Tuning a small binder against a bacterial secretion ATPase domain

The target is a type II secretion system protein E domain-containing protein from a Synergistaceae bacterium, possibly one domain of a longer chain. Proteins of this family are ATPases that help power protein export from bacterial cells. The binder is a 71-residue minibinder. Every structure and every outcome below was computed, not measured: they are plausible expectations from a structural model, and whether any of these designs really binds is unknown.

Target sequence: MPTPKSFRKALTRVLRQEPDVVMIGEMRDLETISLTVTAAETGHLVMATLHTRDAASPIERMVDVFPAEQQEQIKSELSNTLLWICSKQLLQRIGGGKGLVTEILVGDNAVRNRIRSGGAHHLRNIIMTAPKDGMYSFEQNLAALARDRQISYKTAVVHSIDDKDLNRFLEKAKEN

Starting design: LNFDSDGVFIALDANEDFDEEEIEEEEDEDDDESEEEIFRKIAYLAVKFKKADKPDKKEIQKKILKLLAKL

A model of the two together, with the target as the first chain:
Amino acid sequence: MPTPKSFRKALTRVLRQEPDVVMIGEMRDLETISLTVTAAETGHLVMATLHTRDAASPIERMVDVFPAEQQEQIKSELSNTLLWICSKQLLQRIGGGKGLVTEILVGDNAVRNRIRSGGAHHLRNIIMTAPKDGMYSFEQNLAALARDRQISYKTAVVHSIDDKDLNRFLEKAKEN
Amino acid sequence: LNFDSDGVFIALDANEDFDEEEIEEEEDEDDDESEEEIFRKIAYLAVKFKKADKPDKKEIQKKILKLLAKL
């Protein structure tokens, strides 16, 4: 019974039980995103998933589902609550089995300030060009794995978000 | 292996008052944890990550990634 009403009802019950941690499934619409942000603002640690492929897009997507007159408040709330976002992919390894590749956005003060000021579309650039406290892009990880022959170059291309950036990191991996 | 859908996880916390002593962060060796238990451990580790010094952040991040691989 995974309808939007059914999911919202289940989330409401979890909040009434007052757990330290709230696990939310996929946030697909305004109602689930709104409840997720509300739970975080009311003192819960919230874990949720989104239907995106990278670690930067979730912030902009969550803001964009709200009416324009609410978006400044949502930016402020997300900036106050964000701990981190992890995008993961399982990929086929050379020689068999699966490996893990991740892209991580950490909610440090610089990232939080960028979200609050309306610069969420710059978050992808922050991850890609000036990683802070352990932020890494898919393309950096994929290029390193391919250089070390843990995955094929074809696999790296299939899993890359931005082929231009992947190609740049592949060239750097060859040089070093 | 069984959890290759939805690759994006987000953690939010407005409150810095979580009781970190209630988590079982050392027992992540090969056991049969439910998804809910794995998520709970990840969430508590994310709080520790925010408060930790840089050397500890690296260790906590490794633990989080190991747990995410189980999902």
């Amino acid at each position: 019974m995974p309808t939007p009403k059914s999911f919202r009802k289940a989330l409401t019950r979890v909040l009434r039980q007052e757990p330290d941690v709230v696990m939310i499934g996929e946030m697909r619409d305004l109602e689930t995103i709104s409840l997720t942000v509300t739970a975080a603002e009311t003192g819960h640690l919230v874990m949720a998933t989104l239907h995106t492929r990278d670690a930067a897009s979730p912030i902009e997507r969550m803001v964009d589902v709200f009416p324009a007159e609410q978006q400044e408040q949502i930016k402020s709330e997300l900036s106050n609550t964000l701990l981190w976002i992890c995008s993961k992919q399982l990929l086929q390894r050379i020689g068999g089995g699966k490996g893990l590749v991740t892209e991580i956005l950490v909610g440090d003060n610089a990232v939080r300030n960028r979200i609050r000021s309306g610069g969420a579309h710059h978050l992808r650039n922050i991850i890609m060009t000036a990683p802070k406290d352990g932020m890494y892009s898919f393309e950096q990880n994929l290029a390193a794995l391919a250089r070390d022959r843990q995955i094929s170059y074809k696999t790296a291309v299939v899993h890359s978000i931005d082929d231009k950036d992947l190609n740049r990191f592949l060239e750097k991996a060859k040089e070093n | 292996l069984n959890f290759d859908s939805d690759g994006v996880f987000i953690a939010l916390d407005a409150n810095e008052d979580f009781d970190e002593e209630e988590i079982e962060e050392e027992e992540d060796e090969d056991d049969d944890e439910s998804e809910e238990e794995i998520f709970r451990k990840i969430a508590y580790l994310a709080v520790k990550f925010k408060k930790a010094d840089k050397p500890d952040k690296k260790e906590i991040q490794k633990k989080i990634l190991k747990l995410l691989a189980k999902l």

In the starting model, the binder put one strand and two helices against the target. The strand, Gly7 to Leu12, paired backbone to backbone with target residues 83 to 88 and, through its alternate residues, with target residues 46 to 50. Just after it, a loop holding Asp13, Ala14 and Phe18 ran past target Ala40, His44, Leu45 and Thr81. A long acidic stretch led into the first helix, where Phe39, Ile42, Ala43 and Val47 faced target Met23, Leu45, Met47 and Trp84. The second helix placed Ile64, Leu65 and Leu68 near target Trp84, Cys86, Thr102 and Ile104. Much of the surface being covered was greasy, with charged residues such as target Arg13, Asp20, Lys88 and Arg112 around it.

The first design combined proline in place of Leu12, valine in place of Tyr44 and asparagine in place of Gln61. Together these changes are predicted to impair binding, so the starting design remained the working design. Leu12 had rested against target Ala40, Leu78, Thr81 and Leu82 while its backbone paired with target Val46. Tyr44 only grazed target Leu45, and Gln61 lay against target Ile104. The model could not place the new residues reliably. Proline lacks the backbone N–H that strands commonly use for pairing, which may have hurt at position 12, but the three effects cannot be separated.

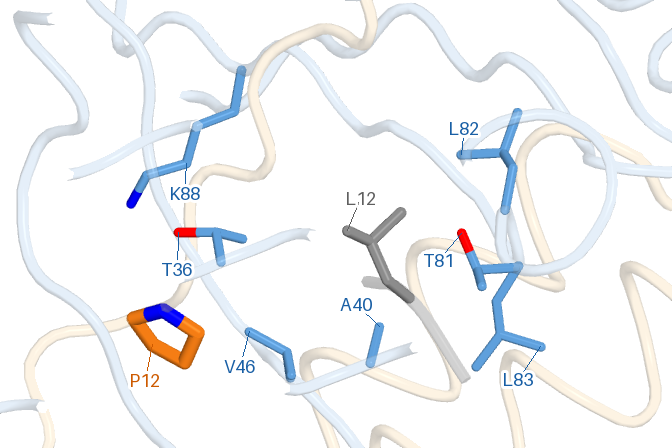
Close-up of proline (orange) in place of Leu12 (gray), laid onto the earlier design's pose, with target residues including Ala40, Val46, Thr81 and Leu82 in blue. Dashes in these pictures mark polar contacts in a single prediction; the text follows the consensus of the predictions, so the two can differ.

The next design carried a single change in the loop after the strand, tyrosine in place of Phe18. It is predicted to be tolerated, with affinity about level, and the working design stayed as it was. Phe18 had lain against target Asp20, His44 and Leu45, while Tyr18 held no lasting contact with the target. Losing those contacts at so little predicted cost suggests that they contributed little.

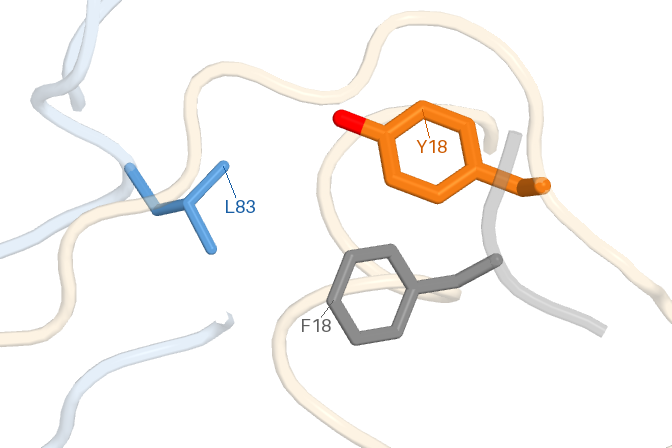
Close-up of tyrosine in place of Phe18, with the old binder laid onto the new pose and target Leu83 drawn.

Three changes then came together: valine in place of Leu12, leucine in place of Phe18 and arginine in place of Ala46. This design is expected to reduce affinity and was set aside. Valine is smaller than leucine and might fill less of the space beside target Ala40, Leu78, Thr81 and Leu82. Ala46, on the first helix, had sat at the edge of target Leu83 and Trp84, where arginine would bring both bulk and charge. None of the new side chains had a dependable position in the model, so the loss cannot be pinned on any one of them.

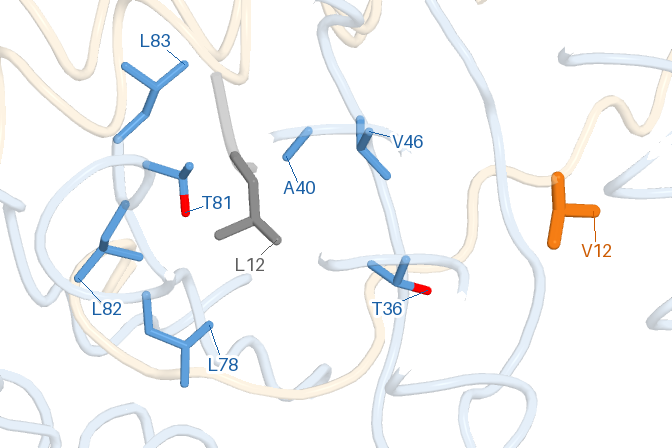
Close-up of valine in place of Leu12, laid onto the earlier design's pose, with target residues including Ala40, Val46, Leu78 and Thr81.

Next came threonine in place of Asn15, in the same loop. Predicted affinity hardly moved, and the working design was kept. Asn15 had made only marginal contact with target Gly43, and the model was unsure where Thr15 would go. A residue with so little to hold probably had little to lose.

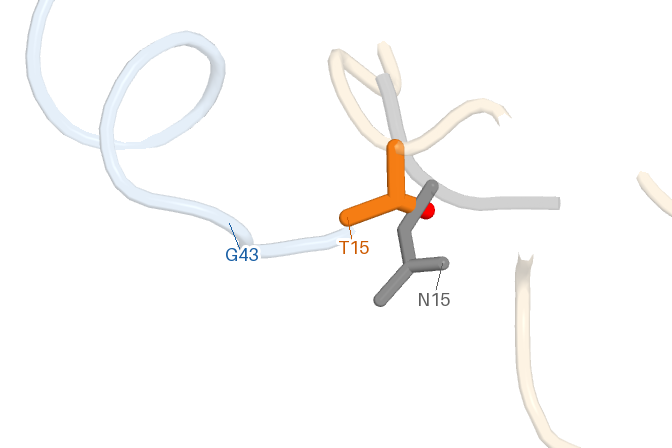
Close-up of threonine in place of Asn15, with target Gly43.

Phenylalanine in place of Tyr44, on the first helix, was tried by itself. The model expects it to be tolerated, with no clear gain or loss, so nothing was carried forward. The change removes a hydroxyl and keeps the aromatic ring. Tyr44 had touched target Leu45 only lightly, and Phe44 could not be placed with confidence. The hydroxyl was probably not doing important work here.

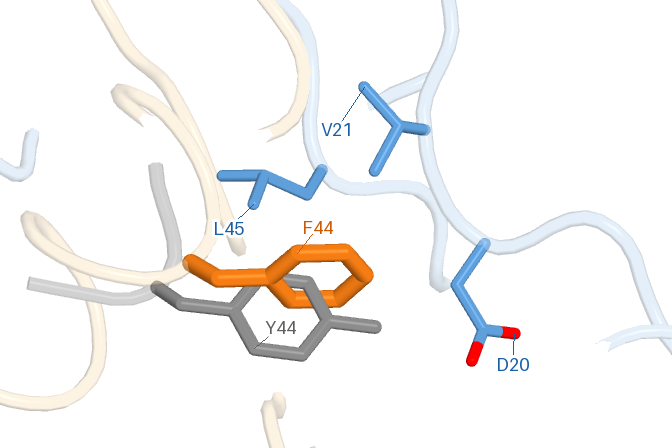
Close-up of phenylalanine in place of Tyr44, with target Asp20, Val21 and Leu45.

Position 18 came up again, this time with glutamine in place of Phe18. Binding is predicted to be about as strong as before, and the working design did not change. The aromatic ring that had rested on target Asp20, His44 and Leu45 was gone, and the polar replacement had no trustworthy pose. Since tyrosine was also tolerated here, the loop does not seem to depend on one particular side chain at this position.

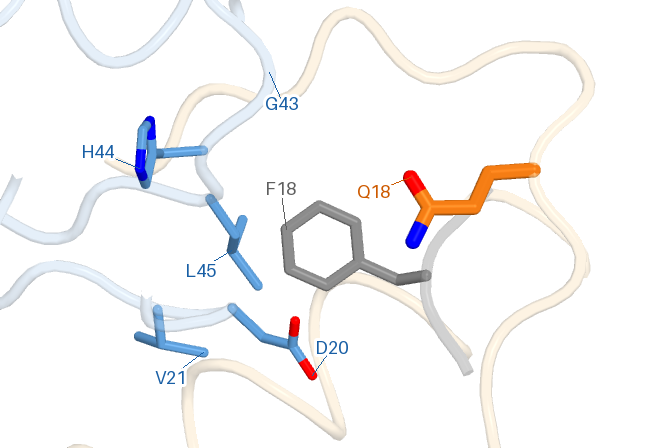
Close-up of glutamine in place of Phe18, laid onto the earlier design's pose, with target residues including Asp20, His44 and Leu45.

The next design put threonine in place of Asp13, right after the strand. It is predicted to improve binding by a large margin, and it became the working design. Asp13 had sat against target Leu45 and Leu83, with its backbone paired to target Thr81. Thr13 kept all of that, and its side chain added a hydrogen bond to the backbone of target His44. Threonine also removes a negative charge and brings a methyl group, which should suit the two leucines better. Elsewhere, binder Phe3 came to rest against target His51 and Ser5 against target Leu90.

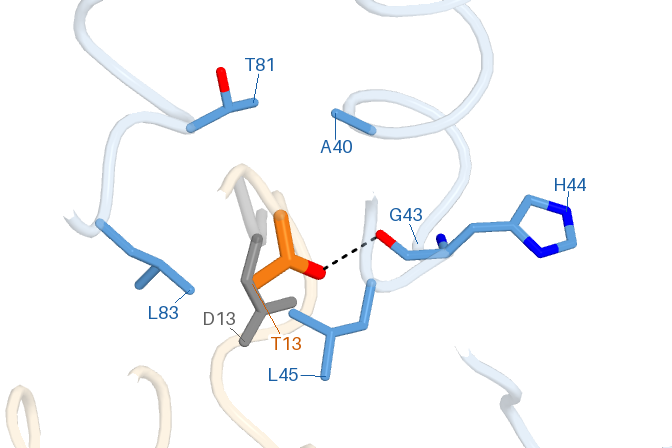
Close-up of threonine in place of Asp13, with target residues including His44, Leu45, Thr81 and Leu83.

From this new base, lysine replaced Asn2 near the start of the chain. Predicted affinity stayed about the same, and the change was not kept. Neither Asn2 nor Lys2 held a steady contact with the target, which fits the flat result. The contacts of Phe3 with target His51 and of Ser5 with target Leu90 disappeared, with no clear predicted penalty.

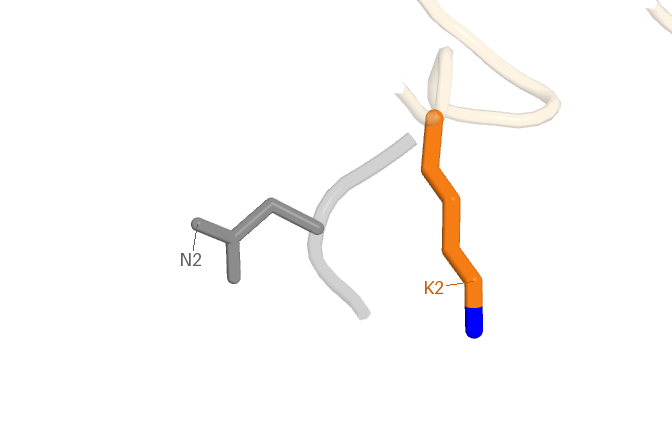
Close-up of lysine in place of Asn2, with the old binder laid onto the new pose and no target residue close enough to be drawn.

Tyrosine in place of Phe9, in the middle of the strand, followed. It is predicted to be tolerated, neither helping nor hurting noticeably, and the working design stood. Both side chains lay against target Thr49 and Lys88, and both versions kept the backbone pairing with target Cys86. The added hydroxyl brought no new contact, so an unchanged outcome is unsurprising.

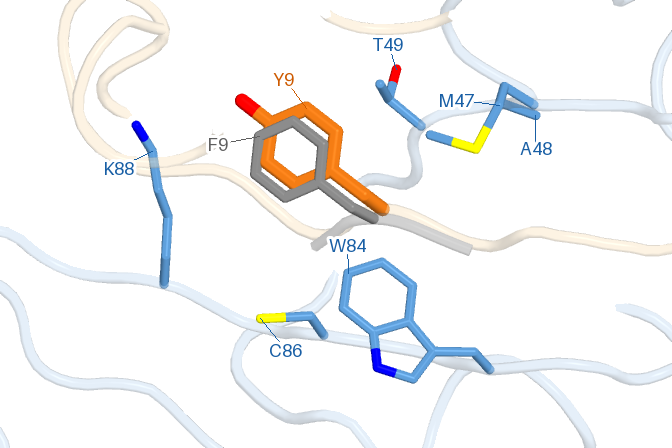
Close-up of tyrosine in place of Phe9, with target residues including Thr49, Cys86 and Lys88.

The same tyrosine in place of Phe9 was then joined by glutamate in place of Asp6 and lysine in place of Arg40. The trio is predicted to leave affinity roughly where it was, and it was not adopted. Glu6 kept the side-chain hydrogen bond to the backbone of target Leu90 and the contact with target Gln89 that Asp6 had made. Tyr9 again behaved like Phe9. On the first helix, Arg40 had formed a salt bridge with target Asp20 while sitting near the like charge of target Arg13. Lys40 retained only its contact with target Val21. Losing an attraction and a repulsion together may have roughly balanced out.

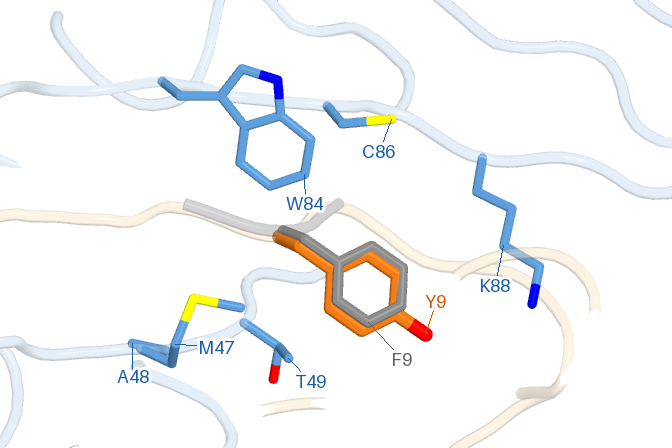
Close-up of tyrosine in place of Phe9 in the design with three changes, with target residues including Thr49, Cys86 and Lys88.

At the very end of the chain, valine took the place of Leu71. The model predicts no meaningful change in binding, so the working design remained. Both residues only brushed target Lys88. Trimming a side chain that was hardly engaged would be expected to matter little.

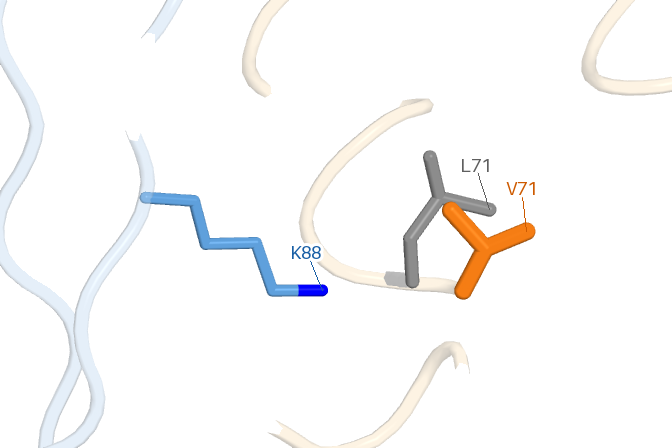
Close-up of valine in place of Leu71, with target Lys88.

Proline in place of Ser5, in the loop before the strand, was next. It is predicted to be tolerated, with affinity essentially level, and it was not carried forward. Pro5 lay against target Leu90 just as Ser5 had, while neighbouring Phe3 moved its contact from target His51 to Thr49. The position seems able to accept a stiffer residue because its main contact survived.

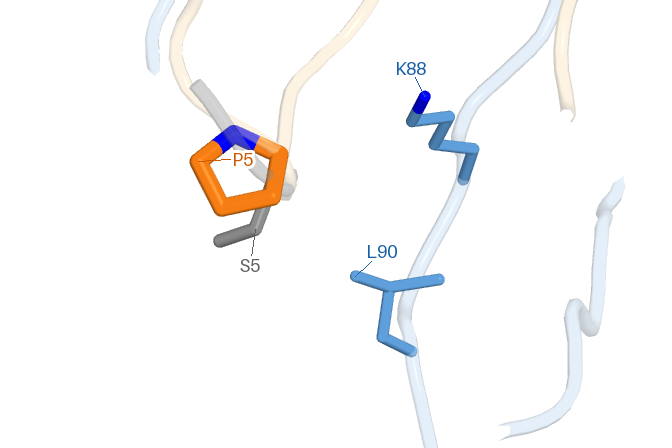
Close-up of proline in place of Ser5, with target Lys88 and Leu90.

Attention then turned to the second helix, with serine in place of Leu68. This change is predicted to destabilize the complex, and the working design was retained. Leu68 had nestled against target Trp84 and Cys86, and its backbone had hydrogen bonded to target Lys88. Ser68 kept none of this, only skimming target Leu100. A small polar side chain probably cannot replace leucine's greasy surface beside a tryptophan. The salt bridge between binder Arg40 and target Asp20 also vanished from the model.

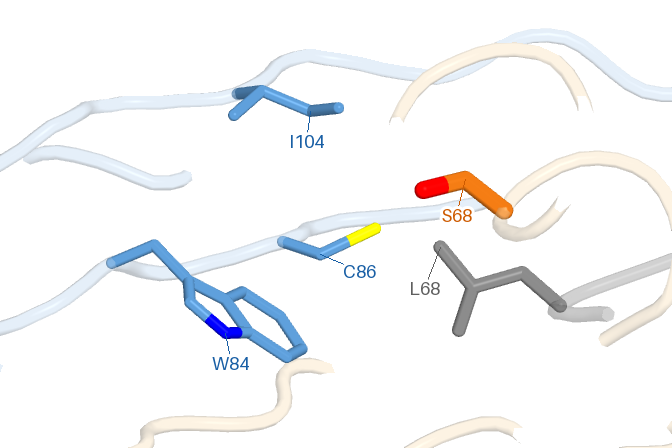
Close-up of serine in place of Leu68, with target Trp84, Cys86 and Ile104.

In the strand, valine replaced Ala11. Affinity is expected to be enhanced, and this version became the working design, now carrying both Val11 and Thr13. Ala11 had touched target Leu83 and paired through its backbone with target Leu83 and Trp84. Val11 preserved those interactions and also reached target Met47. The extra greasy surface likely helped, although a few contacts elsewhere were lost, among them that of binder Ala43 with target Met47.

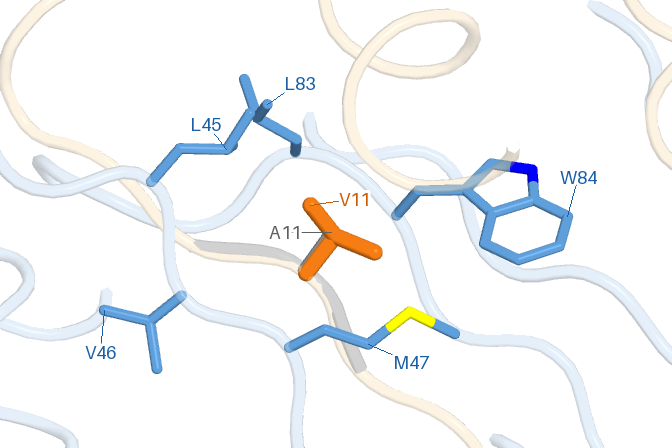
Close-up of valine in place of Ala11, with target residues including Met47, Leu83 and Trp84.

Glutamate in place of Asp6 was now tested alone on the new base. It is predicted to be neutral, and the working design was unchanged. Glu6 made the same contact with target Gln89 and the same side-chain hydrogen bond to the backbone of target Leu90. With the negative charge kept and the contacts intact, a level result makes sense.

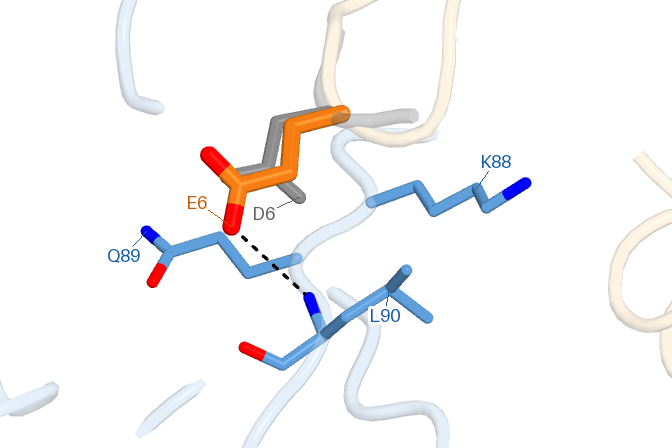
Close-up of glutamate in place of Asp6, with target Lys88, Gln89 and Leu90.

Leucine in place of Phe39, on the first helix, came next. Predicted affinity showed no clear shift, so the change was left out. Both side chains sat against target Met23 and Met47. Leucine is smaller and lacks the ring, but it is still greasy, and that may be enough beside two methionines.

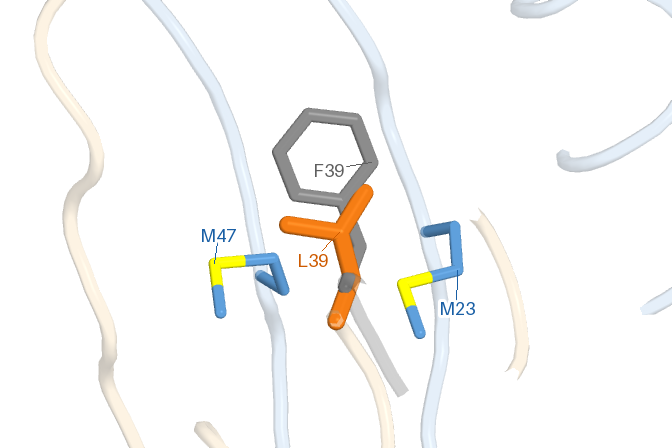
Close-up of leucine in place of Phe39, with target Met23 and Met47.

The following design grouped serine in place of Leu1, glutamate in place of Asp6 and valine in place of Ala46. The set is predicted to be advantageous, and all three changes entered the working design. Position 1 had no steady contact with the target before or after. Glu6 still lay against target Gln89 but lost the hydrogen bond to the backbone of target Leu90. Val46 settled against target Leu83 and Trp84, which Ala46 had only skirted. Because glutamate alone had been neutral on this same base, the larger, greasy valine is the likelier source of the gain, but nothing here isolates it from Ser1 or from a joint effect.

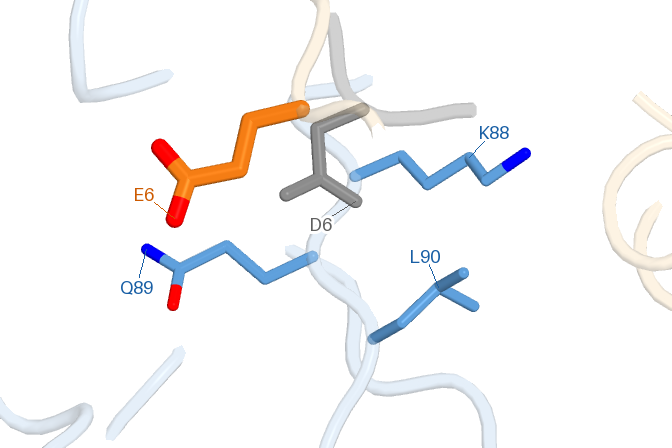
Close-up of glutamate in place of Asp6 in the design with three changes, with target Lys88, Gln89 and Leu90.

Glutamate in place of Leu12, at the end of the strand, was then tried alone. It is predicted to be severely damaging, and the working design was kept. Leu12 had sat against target Thr81, its backbone paired with target Val46. With Glu12, that pairing passed to Val11, and Glu12 paired with target Thr81 instead. Further along, the backbone pairings of Gly7 with target Lys88 and of Val8 with target Leu50 were lost. A charged side chain is probably a poor fit in this largely greasy setting, and the disturbance reached most of the strand.

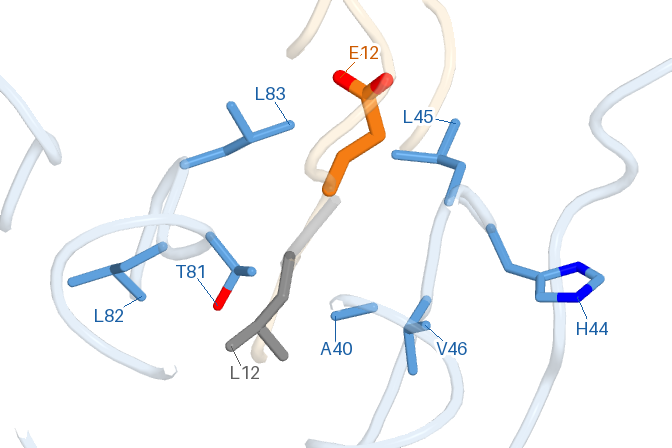
Close-up of glutamate in place of Leu12, with target residues including Val46, Thr81, Leu82 and Leu83.

The best design overall was therefore the one carrying Ser1, Glu6, Val11, Thr13 and Val46, and its predicted affinity is far higher than that of the starting design.

Final design: SNFDSEGVFIVLTANEDFDEEEIEEEEDEDDDESEEEIFRKIAYLVVKFKKADKPDKKEIQKKILKLLAKL

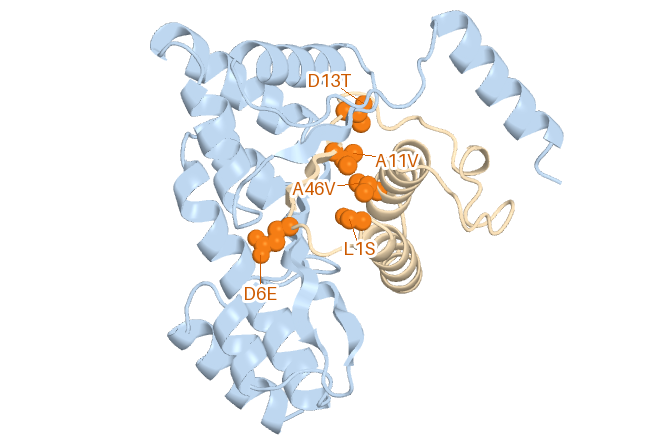
The whole final complex, with the target in pale blue, the binder in pale orange, and the side chains that differ from the start as orange spheres.

What does this target want from a binder? Above all, the predictions favor a strand that pairs cleanly with target residues 46 to 50 and 83 to 88. Within it, position 11 suits valine, which meets target Met47, Leu83 and Trp84. Position 12 is best left as leucine: glutamate alone was predicted to be very costly, while proline and valine appeared only in poorer combinations, so their own effects remain open. Position 9 accepts phenylalanine or tyrosine.

Just past the strand, position 13 favors threonine, small and uncharged, with a hydroxyl that can reach the backbone of target His44. On the helices, greasy side chains facing target Trp84 look valuable. Leucine at position 68 should not be traded for serine, and valine at position 46 is promising but unproven on its own. Arginine there was seen only in a weaker combination. Position 39 takes phenylalanine or leucine.

Other positions are more forgiving. Aspartate and glutamate both serve at position 6, position 18 tolerated tyrosine and glutamine, and single changes at positions 2, 5, 15, 44 and 71 made little predicted difference. The predictions therefore favor spending effort on the strand, the turn after it and the greasy helix faces, and avoiding charged or small polar side chains where leucine now meets the target's greasy surface.